Engineer: The target is dynein regulatory complex protein 12, from Ochrophyta: MGPKKKKGDKKGKAGEAAEDGAPLSDADKANMFQAALQSLQIQLGTLDITRDMTRQYKGMQEELLNRINQLEGTIQALQDELERSRLELEQAVKEKDSIIAAKDKEISQMRVKMEDMAQEFGDMLKETLDRMRERIEVNSTGFDADDSIPLQRRLEEVSLATLSEAPHK

The starting design is an 85-residue minibinder: LSRFKRYFRGILDDDDSPPEDKQFVRLFLKFAREVEEILLEAVDSSDGDDDEKRRKRRLVRQLLVGEYRDFRRWLERWRRRRRRQ

Folding the sequences together gives this model.
């Protein structure tokens, strides 16, 4: 048998004594039920506030997620438009480069034709001088031999000057 | 001779004529004028009476007519080649 020691001063429960001529009265029991009811009312109000805050958070989360999805769609549309514009530009550059190459070829062909024309012009002028020299030497114009040599020299000088002015390149 | 000069002047005045044709026409007309001057100076400086000098001037003009005709033929030959290409 171990002894049980109680501290002094009894703690009586007021609620049990009030029911049957115990320490608790009917008035004490009513006061305890009022207090419990008020505590439950406060707890229900706190739960309502927490549910409303959670509902507002979930609504804001959904709105922000919807906004993110819209912005991601806008970004994708802009990226697609940028890529299309890049491809269009690339094709336009290729088309212009092809035209430039064709024009450069035409210019080169024209230069070759001009050089050929200038060469034939020079040959024609030489033939002209040879015909004139021949007619002067056969004396169809009636010039003296001494006059014909200085004359041929002057005509050749004019021909060389004319050829130097002919178009090249 | 005046017919050939008129023909070539018509090419120089034609806006549709290629610049290269005009350039060779100008060069030939300059050449032909300078040659004419040289030949006529030689005739005027030569010994002879007025009848012989007049004959020599006629021969100079006949030579130049031939050269103008040959240049026209050459130029027209080039113009034909260009049309085919």
């Amino acid at each position: 048998m171990g002894p049980k020691k109680k501290k002094g001063d009894k703690k009586g429960k007021a609620g049990e004594a009030a029911e049957d001529g115990a320490p608790l009265s009917d008035a004490d029991k009513a006061n305890m039920f009022q207090a419990a009811l008020q505590s439950l009312q406060i707890q229900l109000g706190t739960l309502d506030i927490t549910r409303d805050m959670t509902r507002q958070y979930k609504g804001m989360q959904e709105e922000l997620l919807n906004r993110i999805n819209q912005l991601e769609g806008t970004i994708q549309a802009l990226q697609d438009e940028l890529e299309r514009s890049r491809l269009e530009l690339e094709q336009a550059v290729k088309e212009k480069d092809s035209i430039i190459a064709a024009k450069d070829k035409e210019i080169s062909q024209m230069r070759v034709k001009m050089e050929d024309m200038a060469q034939e012009f020079g040959d024609m002028l030489k033939e002209t001088l040879d015909r004139m020299r021949e007619r002067i030497e056969v004396n169809s114009t009636g010039f003296d031999a001494d006059d014909s040599i200085p004359l041929q020299r002057r005509l050749e000088e004019v021909s060389l000057a004319t050829l130097s002015e002919a178009p090249h390149k | 001779l005046s017919r050939f000069k008129r023909y070539f002047r018509g090419i120089l005045d034609d806006d549709d004529s290629p610049p290269e044709d005009k350039q060779f026409v100008r060069l030939f007309l300059k050449f032909a004028r300078e040659v004419e001057e040289i030949l006529l100076e030689a005739v005027d400086s030569s010994d002879g009476d007025d009848d012989e000098k007049r004959r020599k001037r006629r021969l100079v003009r006949q030579l130049l007519v031939g050269e103008y005709r040959d240049f026209r033929r050459w130029l027209e030959r080039w113009r034909r080649r260009r049309r085919r290409q």

Where do they meet?

Analyst: The binder's second and third helices lie against a largely helical target surface. It includes nonpolar M114, M117, F121, L125, M132 and L155, charged E120, R131, R135, R154 and E165, and a loop carrying F143. All structures and binding effects here come from a model, so experiments could show something different.

Engineer: The first round changes the binder with V35L, F71W and R77K. V35, on helix 2, rests on the target's M132 and L155. On helix 3, F71 meets F121 and M124, and R77 grazes E120. What happens?

Analyst: Predicted affinity decreases, so the starting sequence remains the working design. W71 adds the target's L125, but L35 only brushes its neighbors and K77 has no steady partner. Leucine may fit poorly at 35, though no change is tested alone.

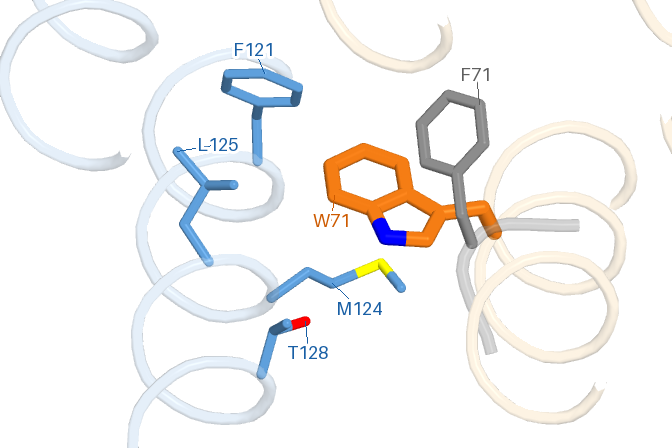
F71W near the target's F121, M124 and L125, with the old side chain gray, the new one orange and target residues blue. These views use one predicted model apiece and draw its polar contacts as dashes; some don't hold up in repeat predictions, and the text doesn't count them.

Engineer: How about V35S, at that same M132 and L155 contact, with L64W on helix 3, where leucine just reaches M132?

Analyst: The modelled interaction is about as strong, and neither is kept. S35 makes only faint contacts, while W64 lies against the target's T128 and M132. The large ring may make up for what the small, polar serine gives away.

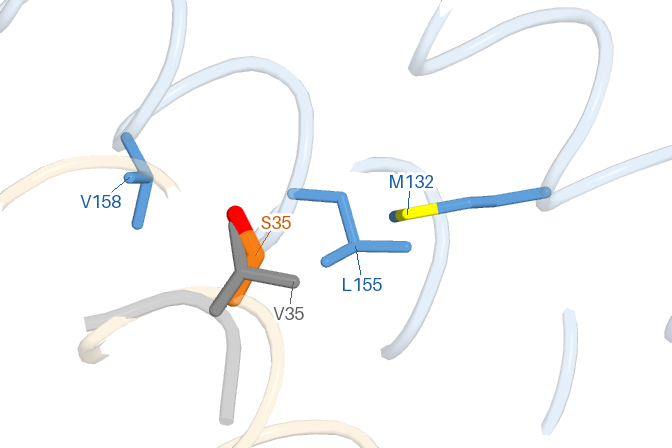
V35S beside the target's M132, L155 and V158.

Engineer: Next are D21I and L59F. D21, on helix 2, skims the target's M117, and L59, on helix 3, has no steady partner.

Analyst: Predicted affinity increases, and both enter the working design. I21 still only skims M117, but F59 settles against the target's R135, I136, N139 and F143, and the binder's L63 now reaches I136. The ring is the likelier contributor, apparently filling space that leucine left open.

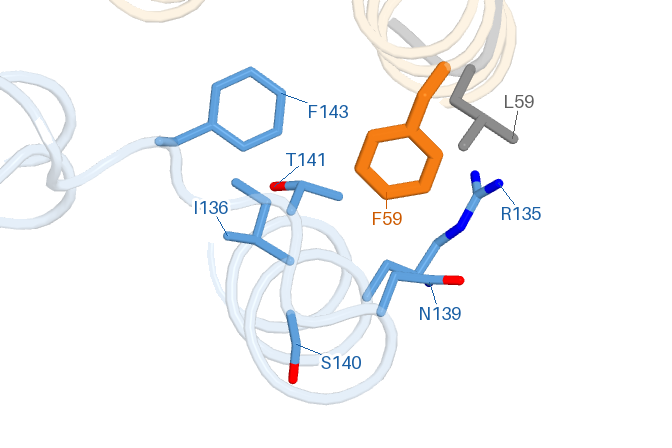
L59F among the target's R135, I136, N139 and F143.

Engineer: What about V35L with D70K? V35 still touches M132 and L155. D70, on helix 3, hydrogen-bonds to the target's T128 and forms a salt bridge with R131.

Analyst: This pair is expected to hurt and is dropped. K70 puts a positive charge beside R131, probably turning attraction into repulsion. L35 also loses M132, so both changes may contribute.

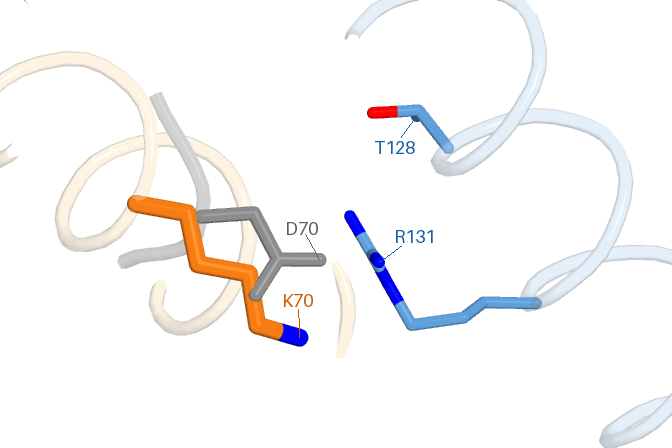
D70K next to the target's T128 and R131.

Engineer: And S46V with E67L? S46 is a loop residue with no lasting target contact, and E67, on helix 3, leans on T128 and M132.

Analyst: Predicted affinity holds roughly steady, so the working design stands. L67 touches the same residues and V46 finds no partner. That suggests the glutamate's carbon stem matters more here than its charge.

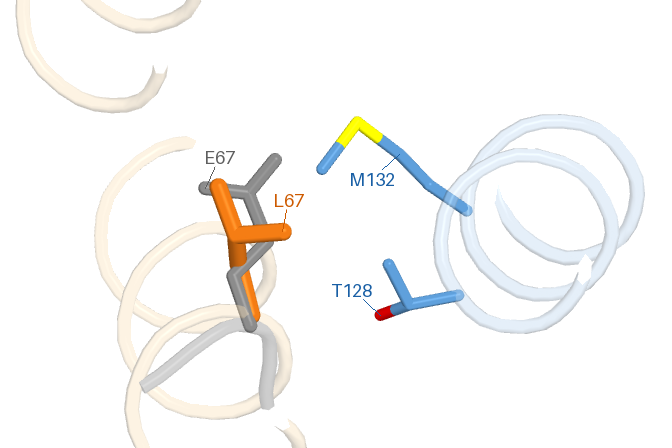
E67L against the target's T128 and M132.

Engineer: Then come F28L and L63T. F28, on helix 2, sits against the target's F121, and L63, on helix 3, against M132, R135 and I136.

Analyst: The modelled interaction gets weaker, and neither stays. L28 loses its hold on F121. T63 hydrogen-bonds to R135 but gives up leucine's packing, and the binder's F59 slips off I136. One exposed hydrogen bond probably cannot replace that much nonpolar contact.

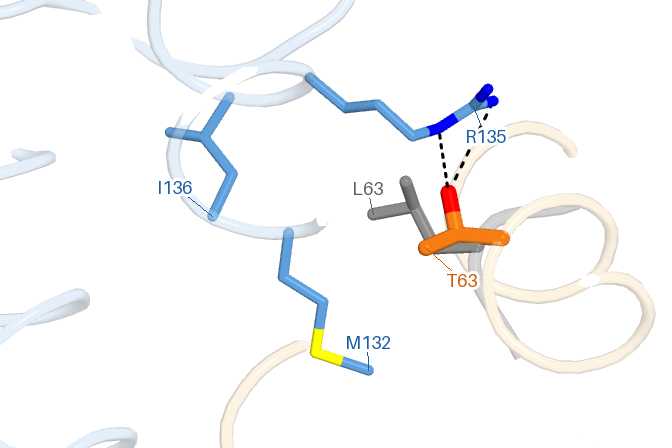
L63T near the target's M132, R135 and I136.

Engineer: What do V35E and S45Y do? Both are on helix 2, where V35 contacts M132 and L155 and S45 has no regular partner.

Analyst: They lower predicted affinity and are set aside. Y45 makes no steady contact either. E35 lies against the target's M132 and L151, and a charge among those nonpolar side chains likely pays for shedding water with nothing to pair with.

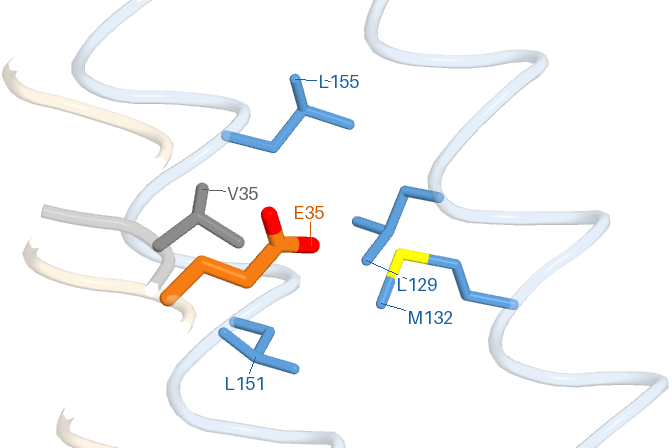
V35E among the target's L129, M132, L151 and L155.

Engineer: Now K30E and L63V. K30, on helix 2, forms a salt bridge with the target's E165, and L63 spans M132, R135 and I136.

Analyst: Expect these to hurt, so the working design is unchanged. E30 cannot pair with another acid and loses the bridge. V63 keeps M132 and R135 but falls short of I136. Either loss could explain the result.

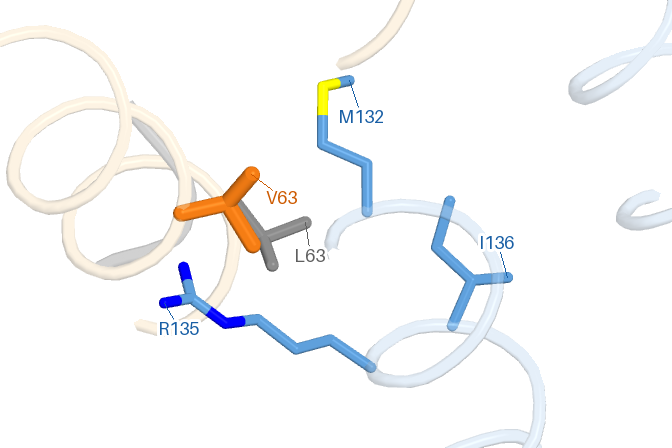
L63V beside the target's M132, R135 and I136.

Engineer: How do E34V and F59I fare? E34, on helix 2, touches the target's V158, while F59 contacts R135, I136, N139 and F143.

Analyst: Predicted affinity falls, and both are discarded. V34 keeps V158, but I59 loses the ring's partners and merely grazes T141. Being nonpolar seems insufficient at 59 without phenylalanine's reach and broad face.

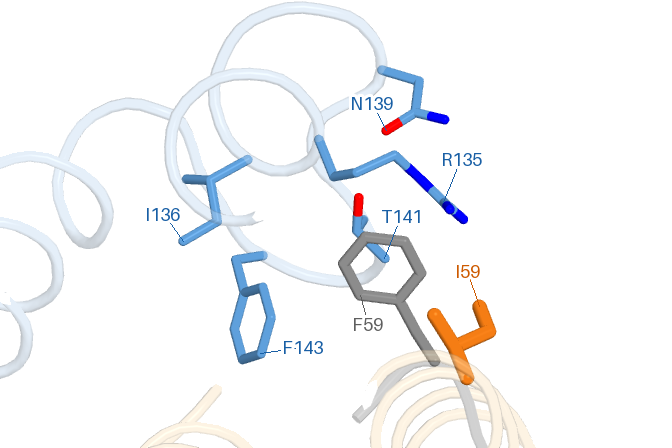
F59I near the target's R135, I136, N139, T141 and F143.

Engineer: Consider Q23F and W78Q. Q23, on helix 2, touches the target's P167. W78, on helix 3, lies across K113, D116, M117 and E120, hydrogen-bonding to E120.

Analyst: The modelled interaction gets stronger, and both are carried forward. F23 contacts the target's M114 and A166 as well as P167, a nonpolar patch that suits a ring. Q78 covers less than tryptophan but retains M117 and the E120 hydrogen bond. The gain plausibly comes from F23, although glutamine may also suit its charged surroundings.

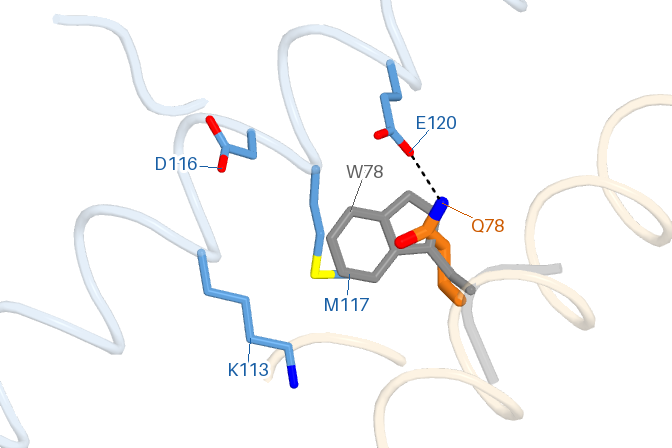
W78Q near the target's K113, D116, M117 and E120.

Engineer: What of E34R and D70S? E34 rests on V158, and D70 has its hydrogen bond to T128 and salt bridge to R131.

Analyst: There is no real shift in predicted affinity, and neither is adopted. R34 still rests on V158 despite the reversed charge. S70 hydrogen-bonds to R131, hinting that the salt bridge is dispensable.

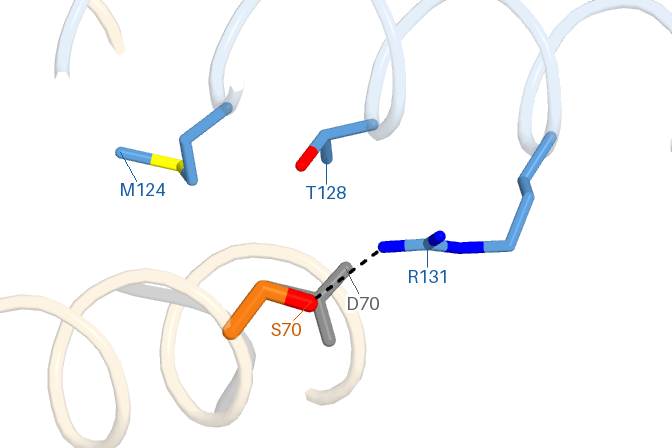
D70S beside the target's M124, T128 and R131.

Engineer: This round combines I38V, V43A and F71W. On helix 2, I38 touches the target's R154 and L155, and V43 touches F143. F71 sits on F121 and M124.

Analyst: The modelled interaction stays about level, so none is kept. V38 loses L155 and A43 nearly loses F143, while W71 adds L125 and a hydrogen bond to T128. Gains and losses may cancel, so tryptophan at 71 is not necessarily a liability.

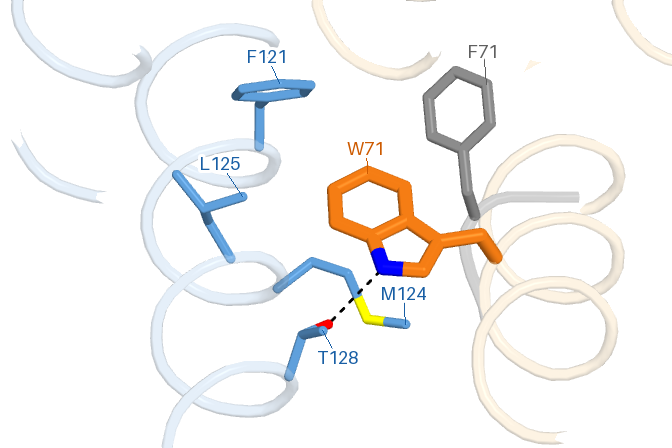
F71W with the target's F121, M124, L125 and T128.

Engineer: Next, K56G, D70I and R82E. On helix 3, K56 touches the target's G142 and hydrogen-bonds to its backbone, D70 pairs with T128 and R131, and R82 sits near the like-charged K113.

Analyst: Together they are expected to help, and all three join the working design. I70 trades polar bonds for packing on the target's M124 and T128, and E82 forms a salt bridge with K113. G56 hardly contacts the target, but the binder's S46 takes over bonding to G142. Extra nonpolar contact and relieved repulsion are both plausible reasons, and they cannot be separated.

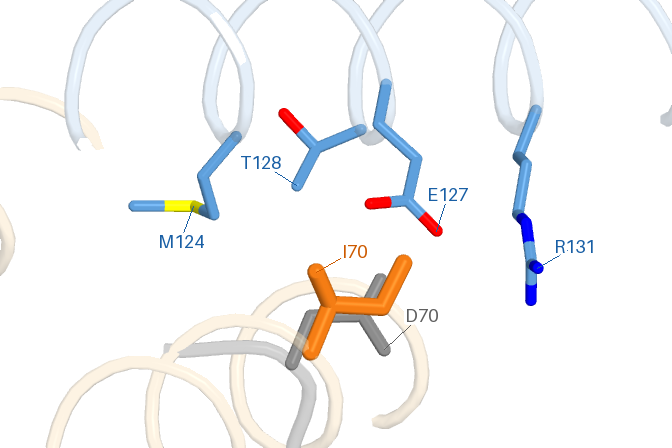
D70I among the target's M124, E127, T128 and R131.

Engineer: What follows from V35A and L39A on helix 2? V35 contacts M132 and L155, and L39 contacts M132, F143 and L151.

Analyst: Predicted affinity decreases, so valine and leucine stay. A35 only brushes L155, A39 only brushes L151, and the binder's A42 loses F143. The alanines probably leave this nonpolar patch underfilled, with no larger residue added to compensate.

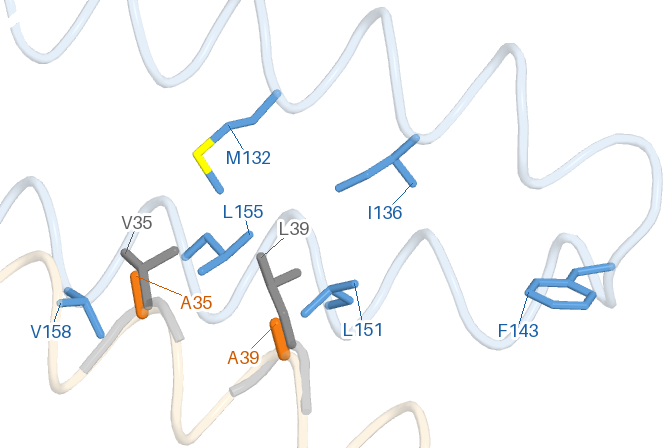
L39A and V35A near the target's M132, F143, L151 and L155.

Engineer: Take I21D, F59L and Q62E. The first two restore starting residues: I21 skims M117, and F59 contacts R135, I136, N139 and F143. Q62, on helix 3, hydrogen-bonds to R135 through its backbone.

Analyst: The modelled interaction weakens, and none carries over. E62 gains a salt bridge with R135 and D21 skims M117 as before, but L59 makes only glancing contact with R135 and N139. Losing the ring is the likeliest cause, consistent with the isoleucine result.

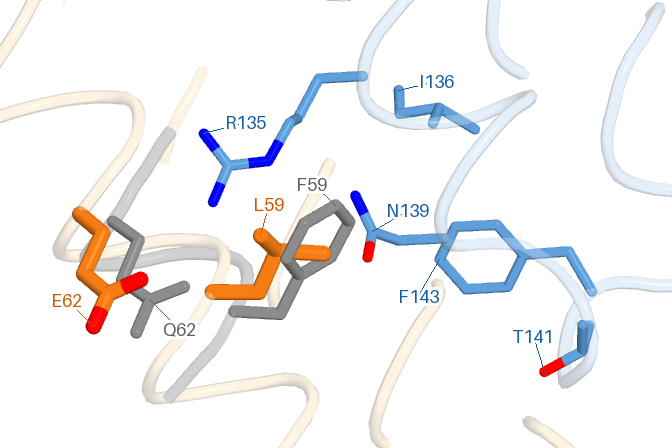
F59L and Q62E near the target's R135, I136, N139 and F143.

Engineer: And L63F with E82S? L63 lies on M132, R135 and I136, and E82 has its salt bridge to K113.

Analyst: These are expected to hurt and are left out. F63 contacts the target's R131 and M132, abandoning R135 and I136, while S82 keeps only a hydrogen bond to K113. Threonine, valine and phenylalanine at 63 all miss I136, suggesting leucine's shape matters, though each came with another change.

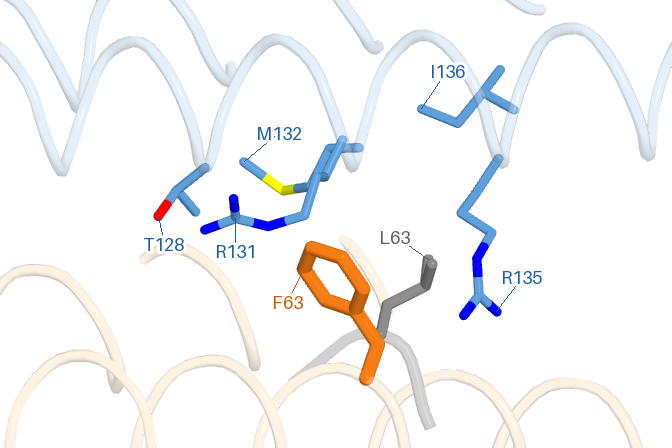
L63F among the target's R131, M132, R135 and I136.

Engineer: Which design comes out best overall?

Analyst: The one carrying D21I, Q23F, K56G, L59F, D70I, W78Q and R82E. Its predicted affinity is far higher than the starting design's, and its interface is modelled with confidence. Its sequence is: LSRFKRYFRGILDDDDSPPEIKFFVRLFLKFAREVEEILLEAVDSSDGDDDEKRRGRRFVRQLLVGEYRIFRRWLERQRRRERRQ

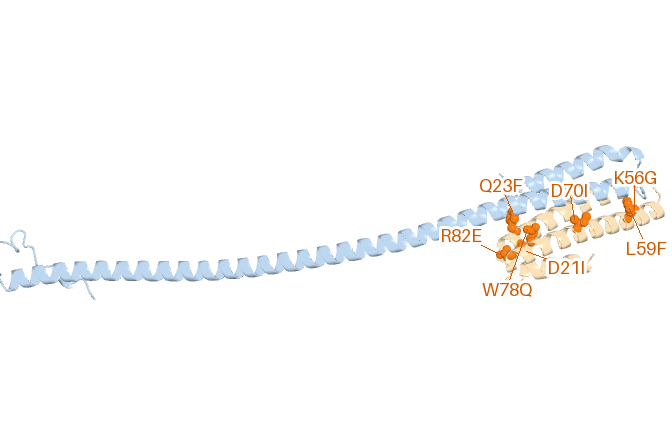
The final complex, with the target pale blue, the binder pale orange and side chains that differ from the start as orange spheres.

Engineer: So what does this target want from a binder?

Analyst: The predictions favor a long nonpolar face across both helices. The binder's aromatic F23, F24, F28, F31, F71 and W74 cover the target from M114 to L129, though several were never varied. V35 and L39 supply aliphatic packing around M132, L151 and L155. The best-supported choices are phenylalanine at 59, against I136 and F143, and leucine at 63, reaching I136. Isoleucine suits 70, beside M124 and T128, while 34 and 67 appear tolerant.

Around that face, the predictions favor complementary charges: the binder's K30 with the target's E165, E41 with R154, R81 with E120, and E82 with K113. They argue against a positive charge facing R131, an acid at 30 or 35, aliphatic replacements at 59, and shrinking 35 and 39 together. Since changes always came in groups, each single-position preference remains an inference.